# Binding an acidic helix beside a greasy patch

How do you grip a surface that sets a row of negative charges next to exposed hydrocarbon? Carboxylates pay a price for leaving water, while leucine and phenylalanine side chains benefit from being covered. That is the problem posed by this site on the BRCT domain of DNA ligase from Wolinella succinogenes.

Here is the target: PQDSPIAGKSFVITGTLSAPREHFVELLTSLGAKVVSSVSKKSDFLLYGESAGSKLEKARELGVRCVNEEELGEILES

And here is our starting antibody Fv: VH: EVQLVESGGGLVQPGGSLRLSCAASGFTGPNLADHWVRQAPGKGLEWVARIFEISGSTRYADSVKGRFTISADTSKNTAYLQMNSLRAEDTAVYYCSRLYGESGKPKMVWGQGTLVTVSS VL: DIQMTQSPSSLSASVGDRVTITCRASQDTGINLAWYQQKPGKAPKLLIYSTTILASGVPSRFSGSRSGTDFTLTISSLQPEDFATYYCQQRWSSPRTFGQGTKVEIK

In silico complex, binder last:
């Protein structure tokens, strides 16, 4: 087995993060995850930054796991 | 081929300072995190510090907090450990290691280590 | 801090033996535990992460398992290149503490 902790998982990215969005997309996909544009009940994670807005509220209503950058880093190093 | 090379170790008196470097080369995927891990002569491994490359977020072992600073210069693909107020118990081989993604899988690489000796 | 206690501290074994090394966490770490191999004068090498996942290039004779806060590294059939010191590391929280190590020696 060579799967990462996020292999096959879907992410929605929202809000202002510490680096440009494309850097996070590159990181997540390098570890086998998929980045999608809309949050749904089938989304595995929402990665949120500052001023995350309505996508964060929607993710919480749908029960999607919401993580910030620090929490993401900890998950990726598990 | 990916490689990490530590440098900057040496002999220093208690209370002194050293700056270690961890130069990375050959990486084609995004860097996730850089770590420093030390090993005192004849002893086990002790985690020292880590920096998440993309966010700059840092964490430290209690034994070094306030004295050591981890940093990274992405333009030089190099991580650093600034060690101040050194003590005899800081004597160790210092390894850097990098966690990174490649082809959908996490990978880890270590440098060869650099010796720091803190002695009067 | 989460302390990691390895047992045994050392063991002697012959080529072909099944070797088991145990690591106990002082607090819950979930599955966030890694195993490393280190040979004298060399840097550690990651063997297993997330309790059970083999790192790239690691032979299938290595496996990891968990029961509560007890974690086990198993080498199903010891090979000459497996004589080394092994460390566990919890990756649940900072500081990401290591166990004290287990030296596997040739009998």
């Amino acid at each position: 087995p060579q799967d990462s902790p996020i292999a096959g998982k879907s992410f929605v990215i929202t809000g202002t993060l510490s680096a440009p969005r494309e850097h996070f997309v590159e990181l997540l996909t390098s570890l086998g995850a998929k980045v999608v544009s809309s949050v749904s009940k089938k989304s595995d994670f929402l990665l949120y930054g500052e001023s995350a807005g309505s996508k964060l509220e929607k993710a919480r209503e749908l029960g999607v796991r919401c993580v910030n950058e620090e929490e993401l880093g900890e998950i990726l190093e598990s | 081929e990916v490689q990490l090379v530590e440098s900057g170790g040496g002999l220093v008196q208690p209370g002194g300072s050293l700056r270690l470097s961890c130069a990375a080369s050959g990486f084609t995927g995004p860097n996730l995190a850089d770590h420093w891990v030390r090993q005192a002569p004849g002893k086990g491994l002790e985690w020292v510090a880590r920096i998440f490359e993309i966010s700059g977020s840092t964490r430290y072992a209690d034994s070094v907090k306030g004295r050591f600073t981890i940093s990274a210069d992405t333009s030089k693909n190099t991580a650093y450990l600034q060690m101040n107020s050194l003590r005899a118990e800081d004597t160790a081989v210092y390894y850097c290691s990098r966690l990174y993604g490649e082809s959908g899988k996490p990978k880890m690489v270590w440098g060869q280590g650099t010796l720091v000796t803190v002695s009067s | 801090d989460i302390q990691m206690t390895q047992s045994p501290s050392s063991l002697s074994a012959s080529v072909g033996d099944r070797v088991t090394i145990t690591c106990r966490a002082s607090q819950d770490t979930g599955i966030n535990l890694a195993w490393y191999q280190q040979k004298p004068g060399k840097a550690p090498k990651l063997l297993i992460y997330s309790t059970t996942i083999l790192a790239s290039g690691v032979p299938s004779r290595f496996s990891g398992s968990r029961s509560g806060t007890d974690f086990t590294l198993t080498i199903s059939s010891l090979q000459p290149e497996d004589f080394a010191t092994y460390y566990c590391q919890q990756r649940w929280s900072s500081p990401r503490t290591f166990g004290q190590g287990t030296k596997v020696e040739i009998k």

Numbering runs sequentially along each chain, not by an antibody convention. I label antibody residues heavy-chain or light-chain; the others belong to the target. All structures and binding effects here are computed, and would need confirming by experiment.

The target presents Glu70, Glu74 and Glu77 along one helix, with Phe24, Leu27 and Leu31 on a neighbour and both chain ends nearby. A script picks the substitutions, and each variant is compared with the running best.

## The chain ends and CDR-H3

We begin with light-chain S50F, in CDR-L2, where the serine hydrogen-bonds to the backbone of the target's Ser78. Per the run, it appears to compromise binding severely. The variant has no reliable pose, so I can only suggest that the ring is too bulky for this spot. We keep the serine.

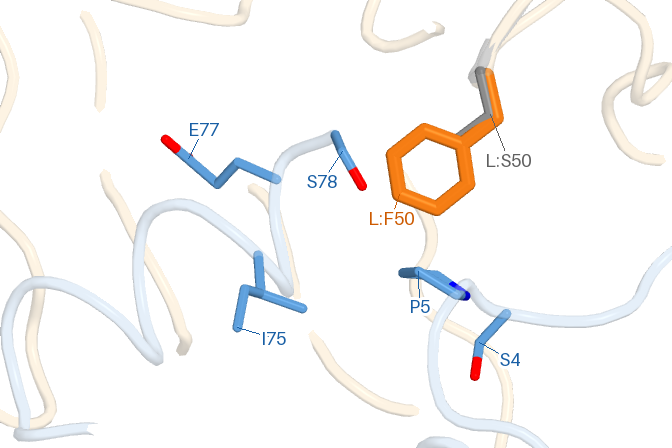
Light-chain S50F laid onto the earlier pose near Glu77 and Ser78, with the old side chain gray, the new one orange and target residues blue. Dashes in these pictures mark polar contacts in a single prediction; the description keeps to bonds found in a majority of the models.

Next is heavy-chain S103T/G104T, in CDR-H3. The serine only grazes Ser30, while the glycine makes a backbone-to-backbone hydrogen bond with it. After these substitutions, the predicted affinity is lower. The pose is uncertain; branched threonines may restrict the loop's shape, but we cannot say which is responsible. Neither is kept.

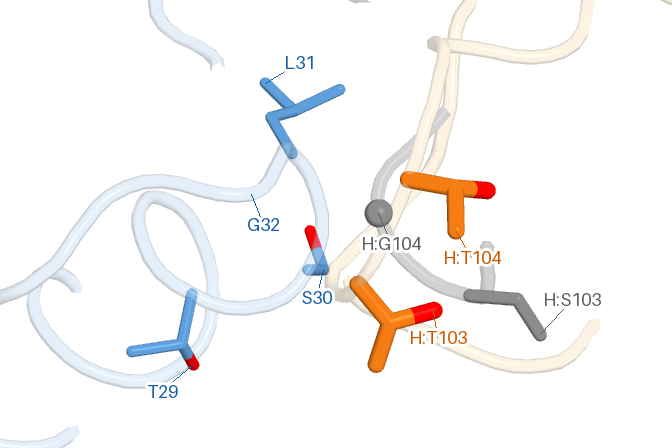
Heavy-chain S103T/G104T laid onto the earlier pose, beside Thr29, Ser30 and Leu31.

In the same loop, heavy-chain P106V replaces a proline resting against Ser4 and Leu31. On this prediction, it would make binding stronger. Valine retains only the Ser4 contact, but heavy-chain Gly104 gains a backbone hydrogen bond to Ser4. Heavy-chain Leu32 leaves Leu27 and Leu76, and light-chain Ser50 loses its bond to Ser78. Perhaps removing the proline ring lets the loop settle against the target's N-terminal segment, outweighing those losses. This becomes the running best.

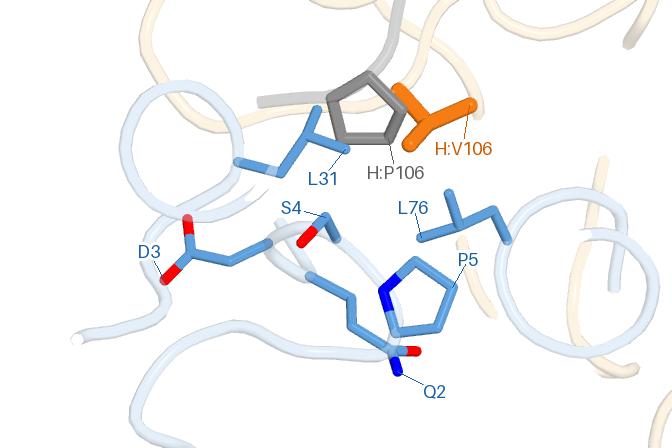
Heavy-chain P106V with Asp3, Ser4, Pro5 and Leu31.

## The glutamate row and the hydrophobic patch

Heavy-chain R50Y changes a CDR-H2 arginine that, in the running best, forms salt bridges with Glu70, Glu74 and Glu77. The predicted verdict: strongly destabilizing for binding. There is no trustworthy pose to inspect, but a neutral tyrosine presumably cannot balance these clustered charges. Arginine stays.

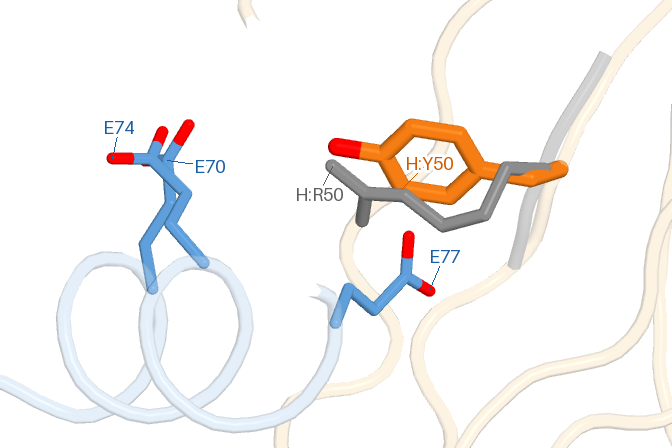
Heavy-chain R50Y with Glu70, Glu74 and Glu77.

Now take heavy-chain L32F, in CDR-H1, where the leucine currently touches Leu31. Per the run, binding appears to suffer badly. The phenylalanine lies against Leu76 instead. Both contacts are hydrophobic, so chemistry alone does not explain the drop; leucine's shape may simply fit better, and we retain it.

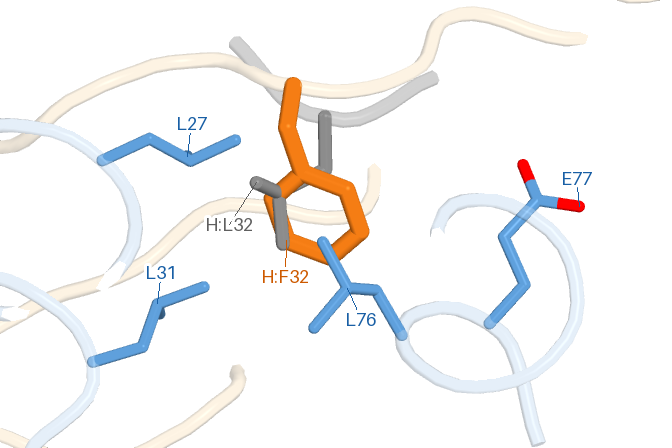
Heavy-chain L32F among Leu27, Leu31 and Leu76.

The next variant combines heavy-chain I54V with light-chain S94R. The CDR-H2 isoleucine covers His23, Phe24 and Leu27, and its backbone hydrogen-bonds to Ser18; the CDR-L3 serine just brushes Glu74. After both substitutions, the modelled affinity is about the same. Valine gives up His23, while arginine forms salt bridges with Glu70 and Glu74. A loss and a gain may cancel, or neither may matter much. The running best is unchanged.

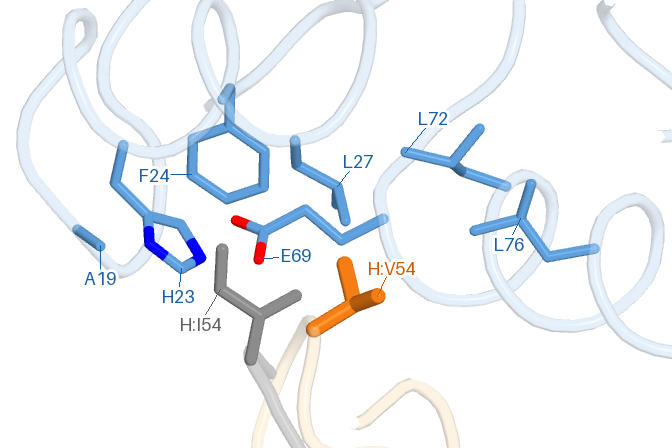
Heavy-chain I54V facing His23, Phe24 and Leu27.

## CDR-H3 and the C-terminal rim

Heavy-chain G101L/G104Y replaces a glycine that skims Leu31 and another whose backbone bonds to Ser4 and Ser30. On this prediction, the pair would make binding much weaker. No dependable pose emerges. Glycine permits close approach and unusual backbone angles, which large side chains may prevent. Both unfavourable CDR-H3 pairs replace heavy-chain Gly104, though neither isolates it. The glycines stay.

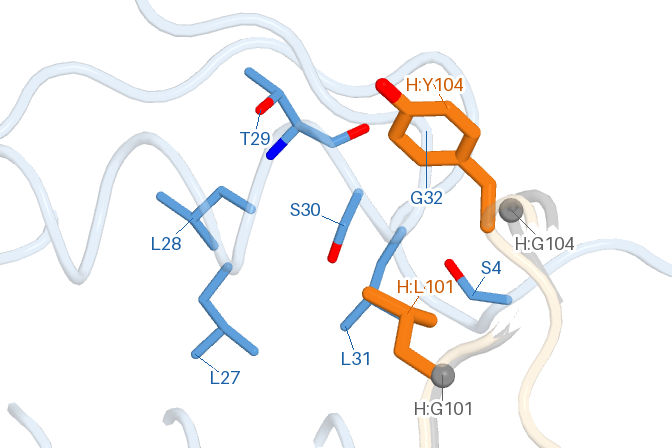
Heavy-chain G101L/G104Y laid onto the earlier pose, near Ser4, Ser30 and Leu31.

Over in CDR-L1, light-chain N32H changes an asparagine that scarcely reaches Ser78. The computed verdict: stabilizing for binding. Histidine sits against Ser78, and light-chain Arg96 gains a hydrogen bond to the backbone of Glu74. The flat, polar ring plausibly covers the exposed chain end better, helping to seat the light chain. We carry it forward.

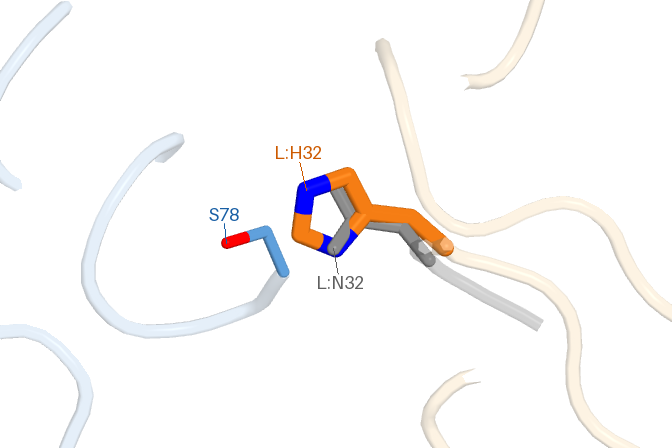
Light-chain N32H next to Ser78.

## Along the acidic helix

Heavy-chain R59S removes a CDR-H2 arginine that pairs with Glu70. Per the run, it appears to weaken binding sharply. Serine makes no lasting contact with the target, and heavy-chain Phe52 slips off Glu77. Arginine's reach and charge probably secure this end of the helix, so we keep it.

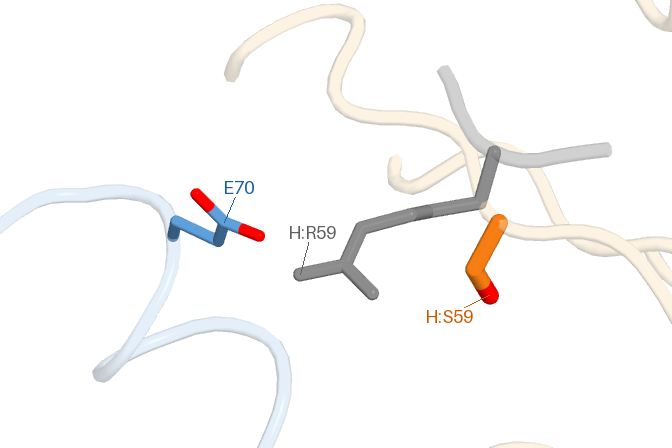
Heavy-chain R59S opposite Glu70.

Consider heavy-chain A33L with light-chain R96S. The CDR-H1 alanine lightly touches Glu77; the CDR-L3 arginine forms salt bridges with Glu74 and Glu77 and bonds to the Glu74 backbone. After this pair, the expected affinity is lower. Leucine presses against Glu77, but serine has no persistent partner. Heavy-chain Arg50 also loses its bridges to Glu70 and Glu74, while heavy-chain Phe52 shifts from Glu70 toward Glu69 and Leu72. Lost charge pairing is a likely cause, although crowding by leucine could contribute. Both are discarded.

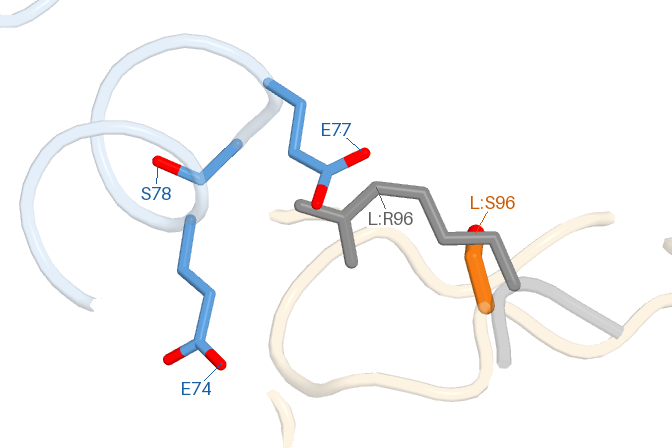
Light-chain R96S with Glu74, Glu77 and Ser78.

Back in CDR-H2, we have heavy-chain F52Y/I54F. The phenylalanine lies along Glu70, Gly73, Glu74 and Glu77, and the isoleucine now touches Phe24 and Leu27. On this prediction, the substitutions would strengthen binding. Heavy-chain Tyr52 stays over Gly73 and Glu77, adding hydrogen bonds to Glu74, Glu77 and the backbone of Gly73 and Glu74. Heavy-chain Phe54 keeps the hydrophobic contacts and the backbone bond to Ser18, and extends to Glu69 and Gly73. A hydroxyl suits the polar helix, and a broad ring can span both helices, but the credit belongs to the pair. Both enter the running best.

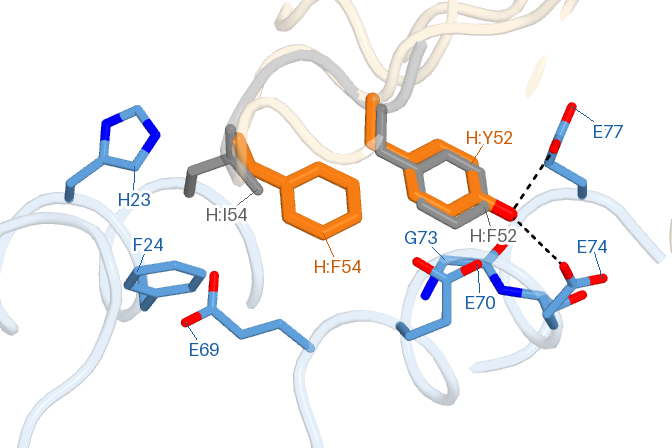
Heavy-chain F52Y/I54F with Phe24, Glu69, Gly73, Glu74 and Glu77.

## Around the target's termini

Heavy-chain K105Y comes with light-chain W92Y. The CDR-H3 lysine touches Pro1 and forms a salt bridge with Asp3; the CDR-L3 tryptophan has no regular target contact. The predicted verdict: roughly neutral for binding. Heavy-chain Tyr105 lies along Pro1, Gln2 and Asp3, while light-chain Tyr92 remains unengaged. Broader surface contact may make up for the exposed salt bridge. We adopt neither.

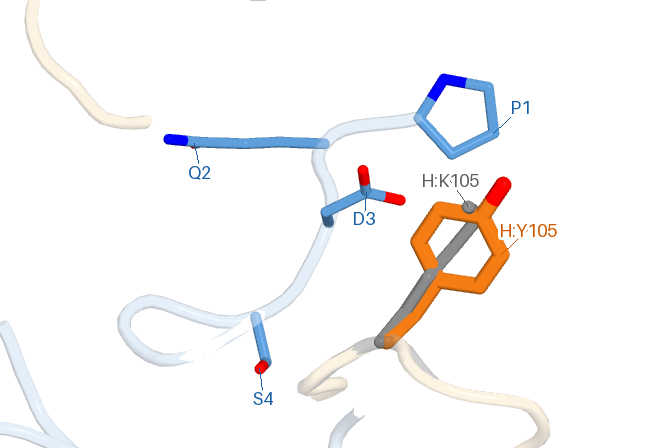
Heavy-chain K105Y alongside Pro1, Gln2 and Asp3.

Light-chain S50N revisits a serine that by now only brushes Gln2. Per the run, the effect on binding appears to be neutral. Asparagine grazes Ser78; light-chain Ser94 gains a backbone hydrogen bond to Glu74, and light-chain Arg91 loses its salt bridge with Glu77. This position seems to accept small polar residues more readily than phenylalanine, though that was tried in an earlier background. Serine remains.

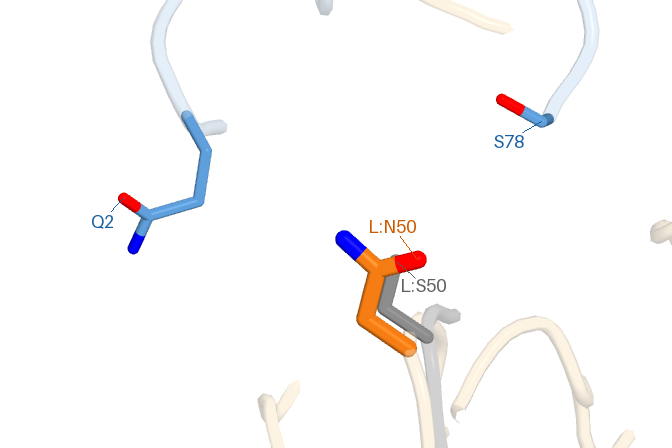
Light-chain S50N with Gln2 and Ser78.

## The centre of the interface

Heavy-chain Y52I replaces the tyrosine that covers Gly73 and hydrogen-bonds to its backbone, Glu74 and Glu77. After this substitution, the computed affinity is far lower. Isoleucine touches only Gly73. Heavy-chain Ala33 and light-chain Arg91 lose interactions with Glu77, and light-chain Ser94 its bond to Glu74, despite new contacts from heavy-chain Phe54 to Leu72 and Leu76. I infer that a flat ring fits over the target's glycine as a branched chain cannot, with the hydroxyl tying in the glutamates. Tyrosine stays.

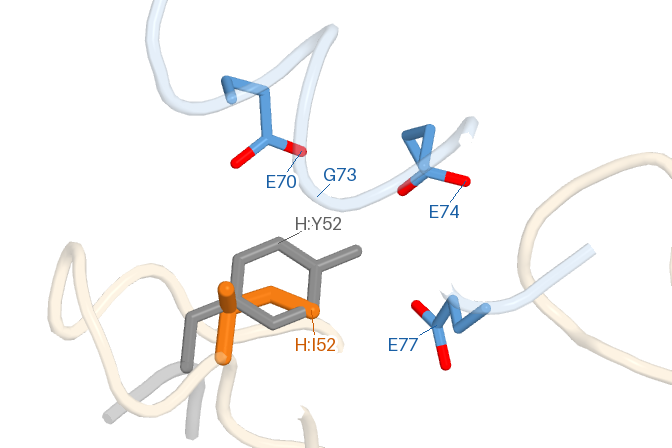
Heavy-chain Y52I with Gly73, Glu74 and Glu77.

Heavy-chain L32Q returns us to the leucine against Leu31. On this prediction, it would make binding weaker. Glutamine moves to Leu76 and hydrogen-bonds to its backbone. CDR-H3 gains backbone bonds to Ser30 and Gln2, but heavy-chain Tyr52 loses its bond to Glu77. Like phenylalanine, glutamine trades Leu31 for Leu76, which suggests that leucine's particular fit matters more than hydrophobicity alone. We keep leucine.

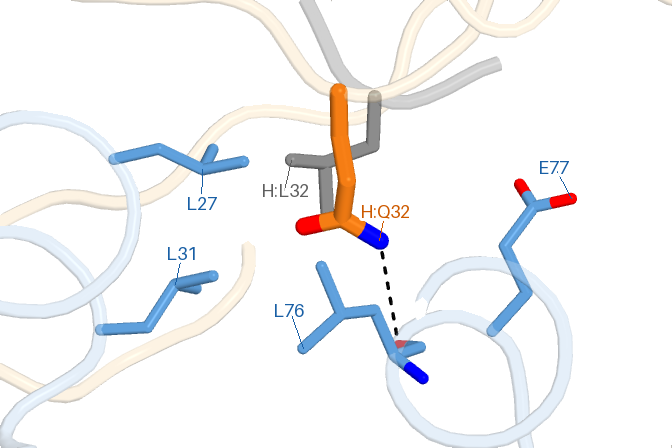
Heavy-chain L32Q among Leu27, Leu31, Leu76 and Glu77.

## What this target wants

The overall best carries heavy-chain F52Y/I54F/P106V and light-chain N32H. It is predicted to bind far better than the start, with a confidently modelled interface.

Its sequence is: VH: EVQLVESGGGLVQPGGSLRLSCAASGFTGPNLADHWVRQAPGKGLEWVARIYEFSGSTRYADSVKGRFTISADTSKNTAYLQMNSLRAEDTAVYYCSRLYGESGKVKMVWGQGTLVTVSS VL: DIQMTQSPSSLSASVGDRVTITCRASQDTGIHLAWYQQKPGKAPKLLIYSTTILASGVPSRFSGSRSGTDFTLTISSLQPEDFATYYCQQRWSSPRTFGQGTKVEIK

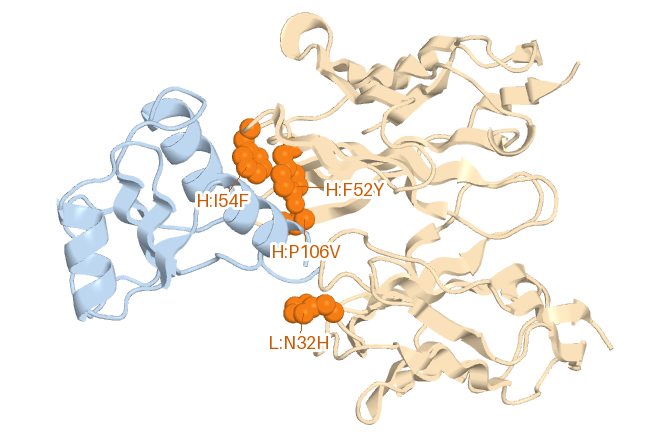
The final complex, with the target pale blue, the binder pale orange and side chains that differ from the start as orange spheres.

Above all, the predictions favor long, positive side chains facing Glu70, Glu74 and Glu77. Heavy-chain Arg50 and Arg59 have the clearest support, with light-chain Arg91 and Arg96 completing the network. They also favor heavy-chain Tyr52 lying over Gly73 and bonding to the glutamates, together with heavy-chain Phe54 covering Phe24 and Leu27.

Around that core, they prefer heavy-chain Leu32 against Leu31, light-chain His32 against Ser78, and a CDR-H3 that keeps its glycines and places heavy-chain Val106 beside Ser4. Heavy-chain position 105 and light-chain positions 92 and 94 look more tolerant, though each was changed only as part of a pair.

The predictions argue against stripping out the arginines, replacing the ring at heavy-chain position 52 with a branched chain, or adding bulk at light-chain position 50, heavy-chain position 32 or the CDR-H3 glycines.